# Nanobody mutations against an anti-sigma factor antagonist

The target was an anti-sigma factor antagonist from Desulfovibrionaceae.

Target sequence: MSINLHVTEHDNCIVARPETKDLRFDVSNEFKQALVELIEARPDHLVIDISDIEFVDSTALSAFIAAKSRLAAKGKTLVLFGQSKAVTGVLRLTSLDKFLNLMPDLDAALASLAAPA

Starting nanobody, numbered sequentially along the chain: QVQLVESGGGLVQAGDSLTLSCAASGRTSIINAMGWFRQHPGKEREFVASIRKSGIIMYYADSVKGRFTISRDDVKNMVYLQMNSLKPEDTAVYYCAASVGPDAPFKEEDYKYWGQGTQVTVSS

Co-folded model of the target and the binder:
């Protein structure tokens, strides 16, 4: 099963949306590789829209963690947004919600990047 | 080394759909991404959409997100742009382009090969 990753450009970031409800198994491996490819090709902060995702596995979670690390090496930030109950619950249980800068929606995600601390 | 030929342009009404096609020929194995740009009258060319060789990553300009869909046929070396809910603001010459670099660019300077363009006119 293949994943489609929709990417749009914003002022100082790119927003990527995986076109799937299910980020598990072979799809999560493809997602991880797609994120690496995207980060290496772009000098931008990365915002990931998880609003439509209903399932994740450990590979998908590692993809987010690896993406954060790769972005940090370039002086850039990872932000996630979405209100999927299942995925946000998993992020909270694994203490990844704050680590990955989980925001409720796109506007909050963009605001977090525009307002340096 | 690579030739690109667009087709499918024409005159349509606002709200209509139109599919553009781009046929790649020549040394197509060097192509890493194919995409569409458009040039409005009196404006610079702007990015519309692109798709990487793998077919997994698609890039869209914000102005066409949700209305346009890019796809590819690997066997035929074809790329398609499905344009739905067309607006008069979509009136432009549409160009097919191919990138040979490893990047996933939004900018026209990252594309080495270009078609001659096809006119799309959307009347209100």
């Amino acid at each position: 099963m293949s994943i489609n990753l929709h990417v749009t450009e914003h002022d100082n970031c790119i927003v990527a949306r995986p076109e799937t409800k299910d980020l598990r198994f072979d799809v999560s491996n493809e997602f991880k590789q797609a994120l690496v490819e995207l980060i290496e090709a772009r000098p931008d902060h990365l915002v990931i829209d998880i609003s439509d995702i209903e399932f994740v596995d450990s590979t998908a979670l590692s993809a987010f963690i690896a993406a954060k690390s790769r972005l940090a090496a370039k002086g850039k930030t990872l932000v996630l947004f979405g209100q999927s109950k299942a995925v946000t619950g998993v992020l909270r249980l694994t203490s990844l919600d704050k680590f990955l800068n989980l925001m409720p929606d796109l506007d909050a995600a963009l605001a977090s990047l525009a307002a340096p601390a | 080394q690579v030739q690109l030929v667009e087709s499918g342009g024409g005159l349509v009404q606002a709200g209509d759909s139109l599919t553009l096609s781009c046929a790649a020929s020549g040394r197509t194995s060097i192509i890493n991404a194919m995409g569409w740009f458009r040039q409005h009258p009196g404006k610079e060319r702007e990015f519309v959409a692109s798709i990487r060789k793998s077919g997994i990553i698609m890039y869209y300009a914000d102005s066409v997100k949700g209305r346009f869909t890019i796809s590819r046929d690997d066997v035929k070396n074809m790329v398609y742009l499905q344009m739905n809910s067309l607006k008069p603001e979509d009136t432009a010459v549409y160009y097919c382009a191919a990138s040979v670099g490893p990047d996933a660019p939004f900018k026209e300077e990252d594309y080495k090969y270009w078609g001659q363009g096809t006119q799309v006119t959307v009347s209100s």

Every structure and outcome here was computed, and none was measured.

## A104G/P105K

With A104G/P105K in CDR3, predicted affinity climbed sharply, and this candidate became the current lead. The starting nanobody had no reliable pose, whereas this one did, yet neither G104 nor K105 held a steady target contact. Glycine and the loss of a proline both free the backbone, so the loop may have found a more suitable shape.

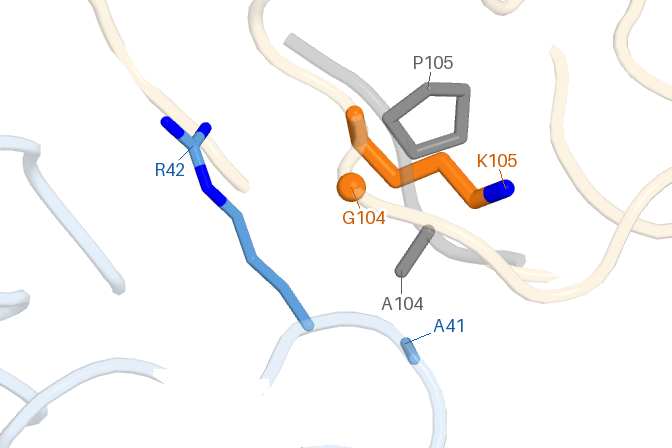
A104G/P105K near target A41 and R42, with old side chains gray, new ones orange and target residues blue. These views use one predicted model apiece and draw its polar contacts as dashes; the text counts only contacts that most of the models share.

## R52Q/Y59Q

Predicted binding after R52Q/Y59Q was far worse than the current lead's. In CDR2, R52 had formed a salt bridge with E37 on the target's helix, while Y59 had packed against target V7 and L38, between strand and helix. Glutamine supplies neither the charge nor the aromatic surface, and no convincing pose remained.

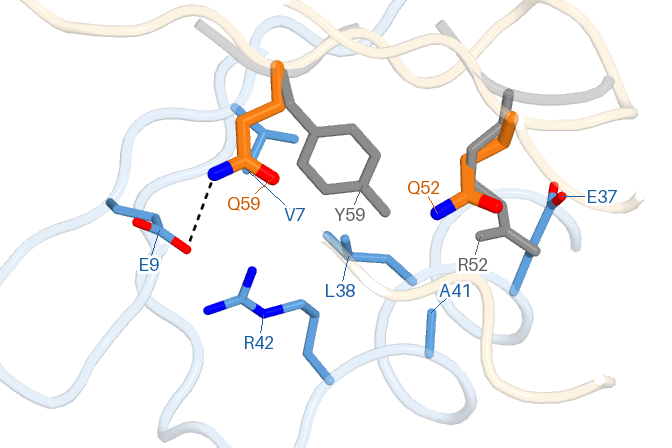
R52Q/Y59Q with target V7, E9, E37, L38, A41 and R42.

## S54D/Y59S

S54D/Y59S seemed to hurt modelled binding badly. S54 in CDR2 had hydrogen-bonded to target E37, so aspartate would put one negative charge beside another. Serine at 59 would leave target V7 and L38 largely uncovered. Either could explain why the candidate failed to dock reliably.

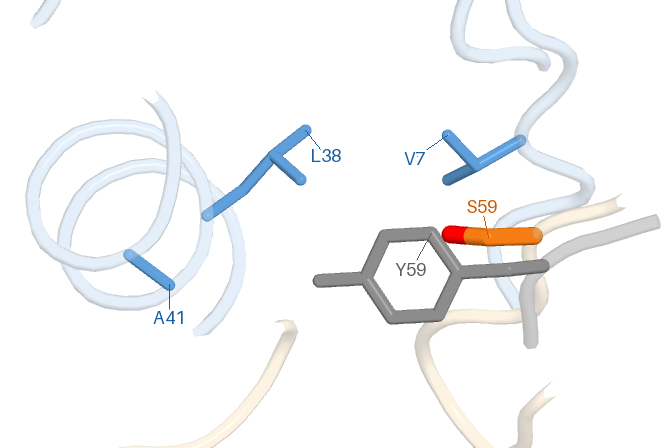
Y59S with target V7, L38 and A41.

## P102A

With P102A, the nanobody ranked above the current lead in predicted binding and replaced it. P102 in CDR3 had only grazed target E40 and A41, and alanine similarly brushed target A41 and R42. The gain appeared next door, where nanobody D103 picked up a hydrogen bond to the backbone of target R42. Removing the proline plausibly let the loop settle closer.

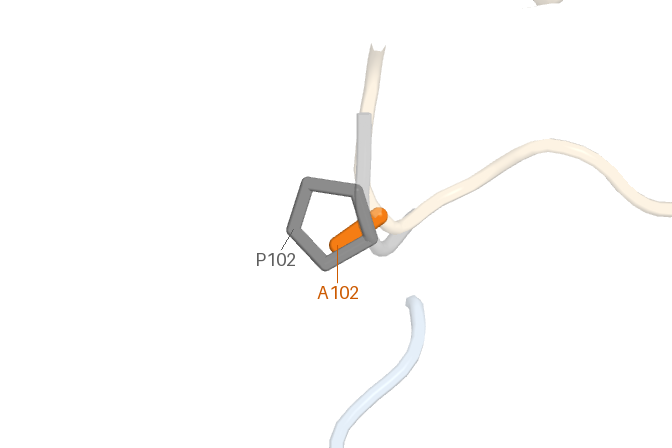
P102A, with no target residue close enough to be drawn.

## D103R/F106M

Where D103R/F106M was made in CDR3, predicted affinity fell steeply. D103 had engaged target R42 through packing, a salt bridge and that hydrogen bond, and F106 had rested on target strand residues V7, T8 and E9. No dependable pose survived. Arginine facing arginine was a likely problem, though losing the aromatic ring could have contributed.

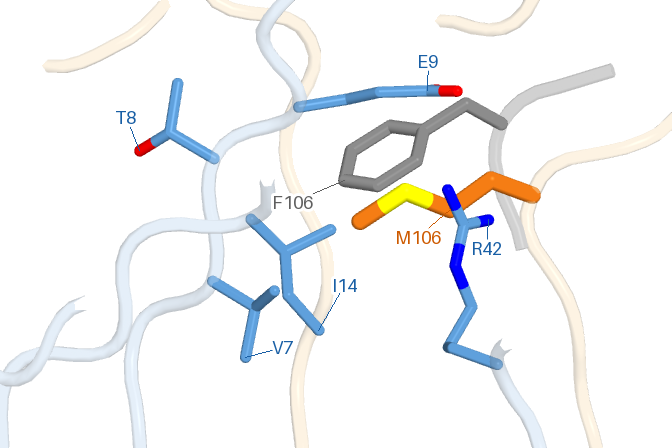
F106M with target V7, T8, E9, I14 and R42.

## Y59D/K107P

Computed binding after Y59D/K107P was much weaker than the current lead's, with no trustworthy pose. Aspartate would bring a charge to the greasy target patch of V7 and L38 that Y59 had covered. K107 in CDR3 had made only glancing contact with target R42, but proline could have distorted the loop.

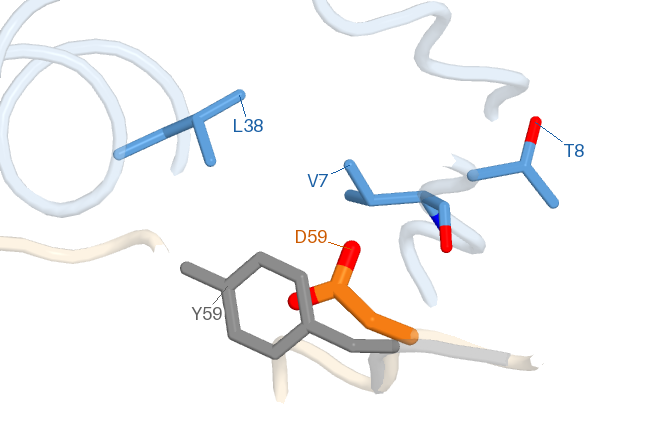
Y59D laid onto the earlier design's pose, with target V7, T8 and L38.

## Y59V/K105D

Y59V/K105D appeared very damaging to predicted binding and left the pose uncertain. In the current lead, K105 packed on target A41, hydrogen-bonded to the target's R42 backbone and paired with target D44. Aspartate would turn that last attraction into repulsion. Valine kept position 59 hydrophobic but was perhaps too short to span target V7 and L38.

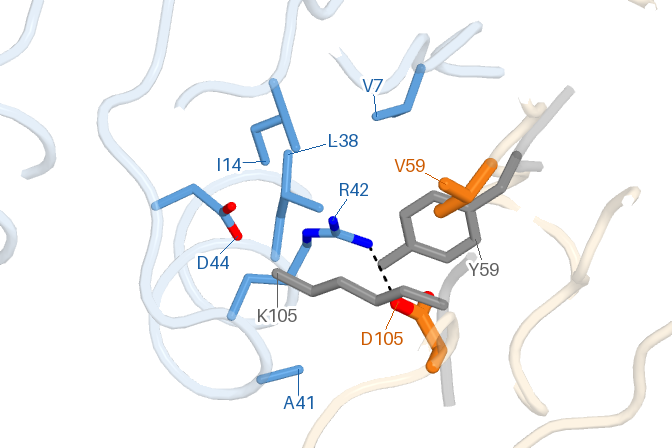
Y59V/K105D with target V7, I14, L38, A41, R42 and D44.

## S54Q/D103R

With S54Q/D103R, the nanobody was predicted to rank far below the current lead. Q54 lost serine's hydrogen bond to target E37, and R103 gave up aspartate's hold on target R42, merely skimming target A41.

Nanobody F106 gained packing on target R42, but I56 and I57 in CDR2 came away from target I3 and L5, respectively, and K105 lost its hydrogen bond to the target's R42 backbone. The longer side chains seemed to have loosened both loops.

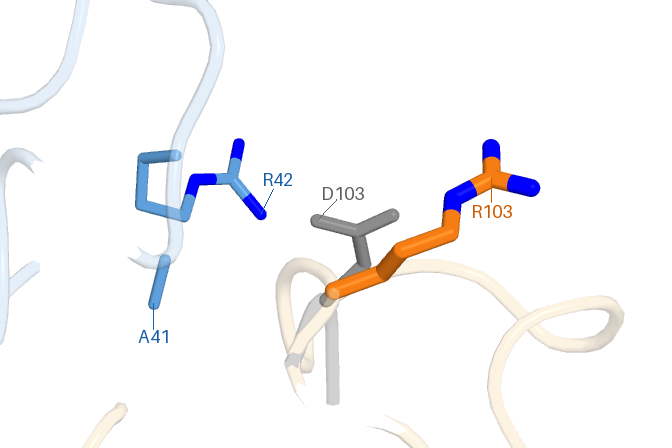
D103R with target A41 and R42.

## S54L/A102V

Predicted affinity dropped heavily with S54L/A102V, and no clear pose emerged. Leucine could not replace the hydrogen bond from S54 to target E37. A102 had only lightly touched target A41 and R42, so any harm from the branched valine may have come through loop shape.

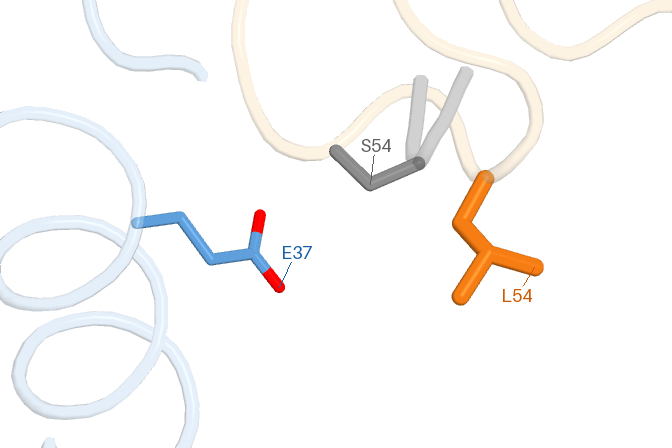
S54L with target E37.

## D103Y/K105A

Modelled binding after D103Y/K105A was far poorer than the current lead's. These mutations removed the charges that had paired D103 with target R42 and K105 with target D44. The candidate had no reliable pose, suggesting that this CDR3 relied on polar contacts with the target loop.

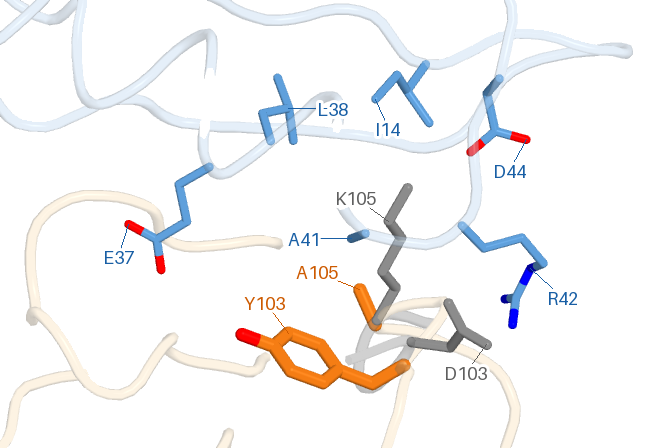
D103Y/K105A laid onto the earlier design's pose, with target I14, E37, L38, A41, R42 and D44.

## F106N/E108P

F106N/E108P seemed to help predicted binding, making this the current lead. N106 traded phenylalanine's packing along target V7, T8 and E9 for a hydrogen bond to E9. Position 108, also in CDR3, had no steady contact before or after, so proline may have acted by stiffening the loop.

Elsewhere, framework F47 gained packing on target E9, Y59 reached target R42, and I56 shifted from target I3 to A34. D103 lost its packing and hydrogen bond with target R42. Neither mutation could be credited alone for this rearrangement.

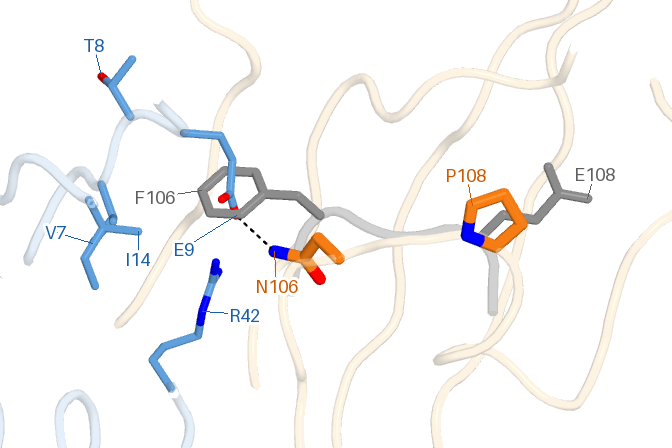
F106N/E108P with target V7, T8, E9, I14 and R42.

## I56V/D103K

With I56V/D103K, the nanobody ranked well below the current lead in predicted binding and lacked a credible pose. I56 had packed on target A34 and made a backbone hydrogen bond with target L5, while D103 had bonded backbone to backbone with target A41. Such bonds could in principle survive both mutations. Valine's shorter reach, or lysine's positive charge near target R42, was a likelier cause.

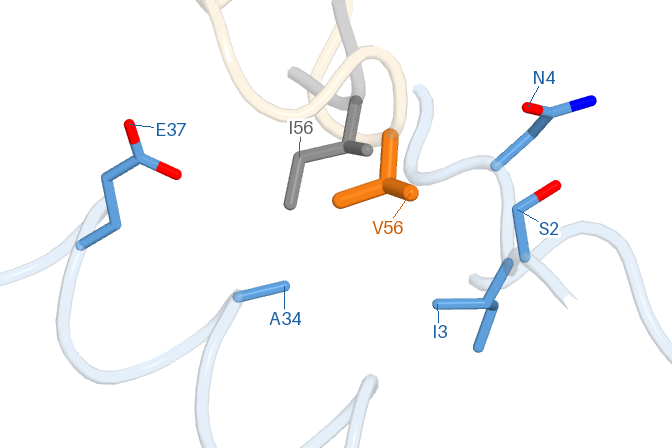
I56V with target S2, I3, N4, A34 and E37.

## Y59N

Y59N sent predicted affinity sharply down. Tyrosine had packed against target V7, L38 and R42, and with asparagine the nanobody found no convincing pose. This mutation came alone, so position 59 itself mattered, probably because a small polar side chain could not fill the space between the target's strand and helix.

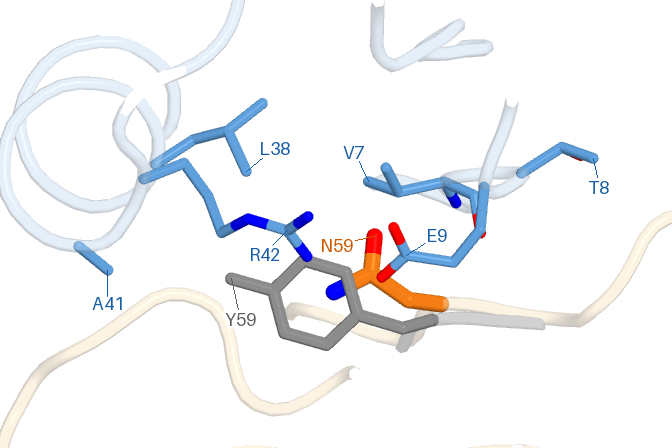
Y59N laid onto the earlier design's pose, with target V7, T8, E9, L38, A41 and R42.

## M58T/D103K

Expected binding after M58T/D103K was far worse than the current lead's, and the pose became unreliable. M58 in CDR2 had lain against target N4 and H6 while its backbone paired with target L5 and V7, as in a β-sheet. Threonine suits strands but offers less reach for packing. K103 again put a positive charge where D103 had met the end of the target's helix.

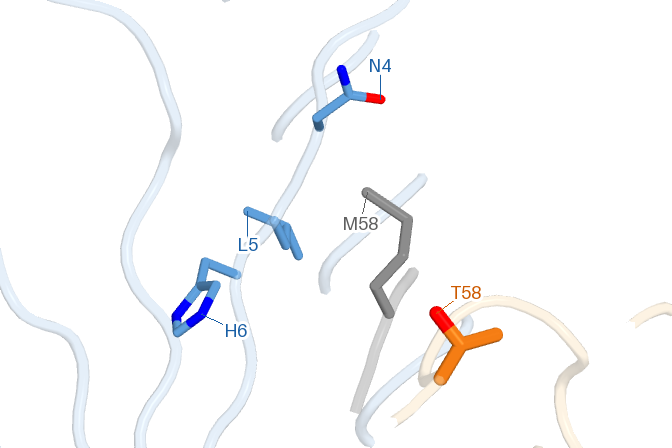
M58T with target N4, L5 and H6.

## R52I/M58T

R52I/M58T looked very harmful to predicted binding, leaving no dependable pose. R52 had packed on target A41 and formed a salt bridge with target E37, which isoleucine could not do. Shortening M58 may also have weakened the contact with target N4 and H6.

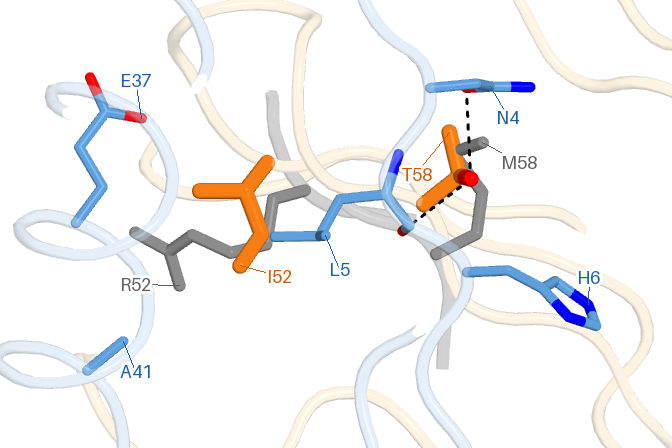
R52I/M58T with target N4, L5, H6, E37 and A41.

## M58T/K107R

With M58T/K107R, the nanobody was computed to rank far beneath the current lead, again without a settled pose. K107 had no steady target contact, and arginine preserved its charge. That pointed to the loss of M58's packing on target N4 and H6, although M58T was never tried alone.

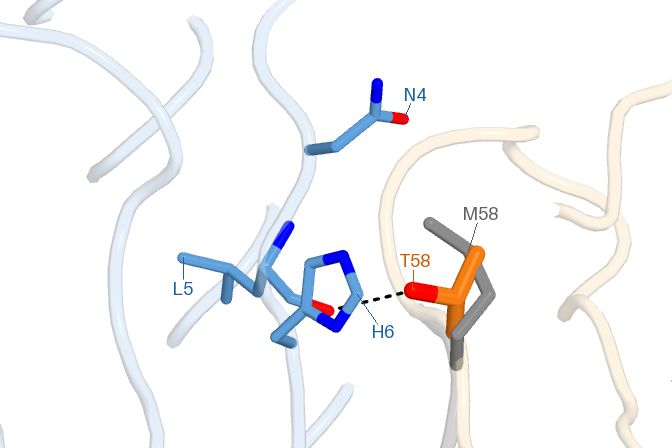
M58T with target N4, L5 and H6.

## The final design

The best design carried P102A/A104G/P105K/F106N/E108P, all in CDR3. It had a confidently modelled interface and was predicted to bind far better than the start.

Final sequence: QVQLVESGGGLVQAGDSLTLSCAASGRTSIINAMGWFRQHPGKEREFVASIRKSGIIMYYADSVKGRFTISRDDVKNMVYLQMNSLKPEDTAVYYCAASVGADGKNKPEDYKYWGQGTQVTVSS

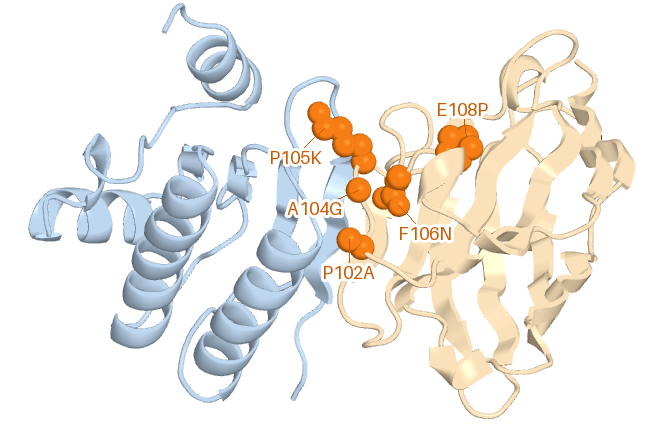
The final complex, with the target pale blue, the nanobody pale orange and side chains that differ from the start as orange spheres.

## What the predictions favored

The predictions favored a binder that paired with the target's N4 to E9 strand through the backbones of I56, M58 and Y60, with framework D62 and K65 resting on target T8. Hydrophobic I56 and I57 covered the adjoining helix, and a long side chain at 58 lay over target N4 and H6. The clearest preference was for the large aromatic Y59 against target V7, L38 and R42. Target E37 was met by a positive charge at 52 and a small hydrogen-bond donor at 54.

In CDR3, the favored combination had alanine at 102, D103 and G104 bonding through their backbones to target A41 and R42, K105 against target P43, polar N106 at target E9, and proline at 108.

The models argued for avoiding smaller side chains at 59, threonine at 58, positive charge at 103, and loss of the partners for target E37. Apart from Y59N, those warnings came from paired mutations and were less certain individually.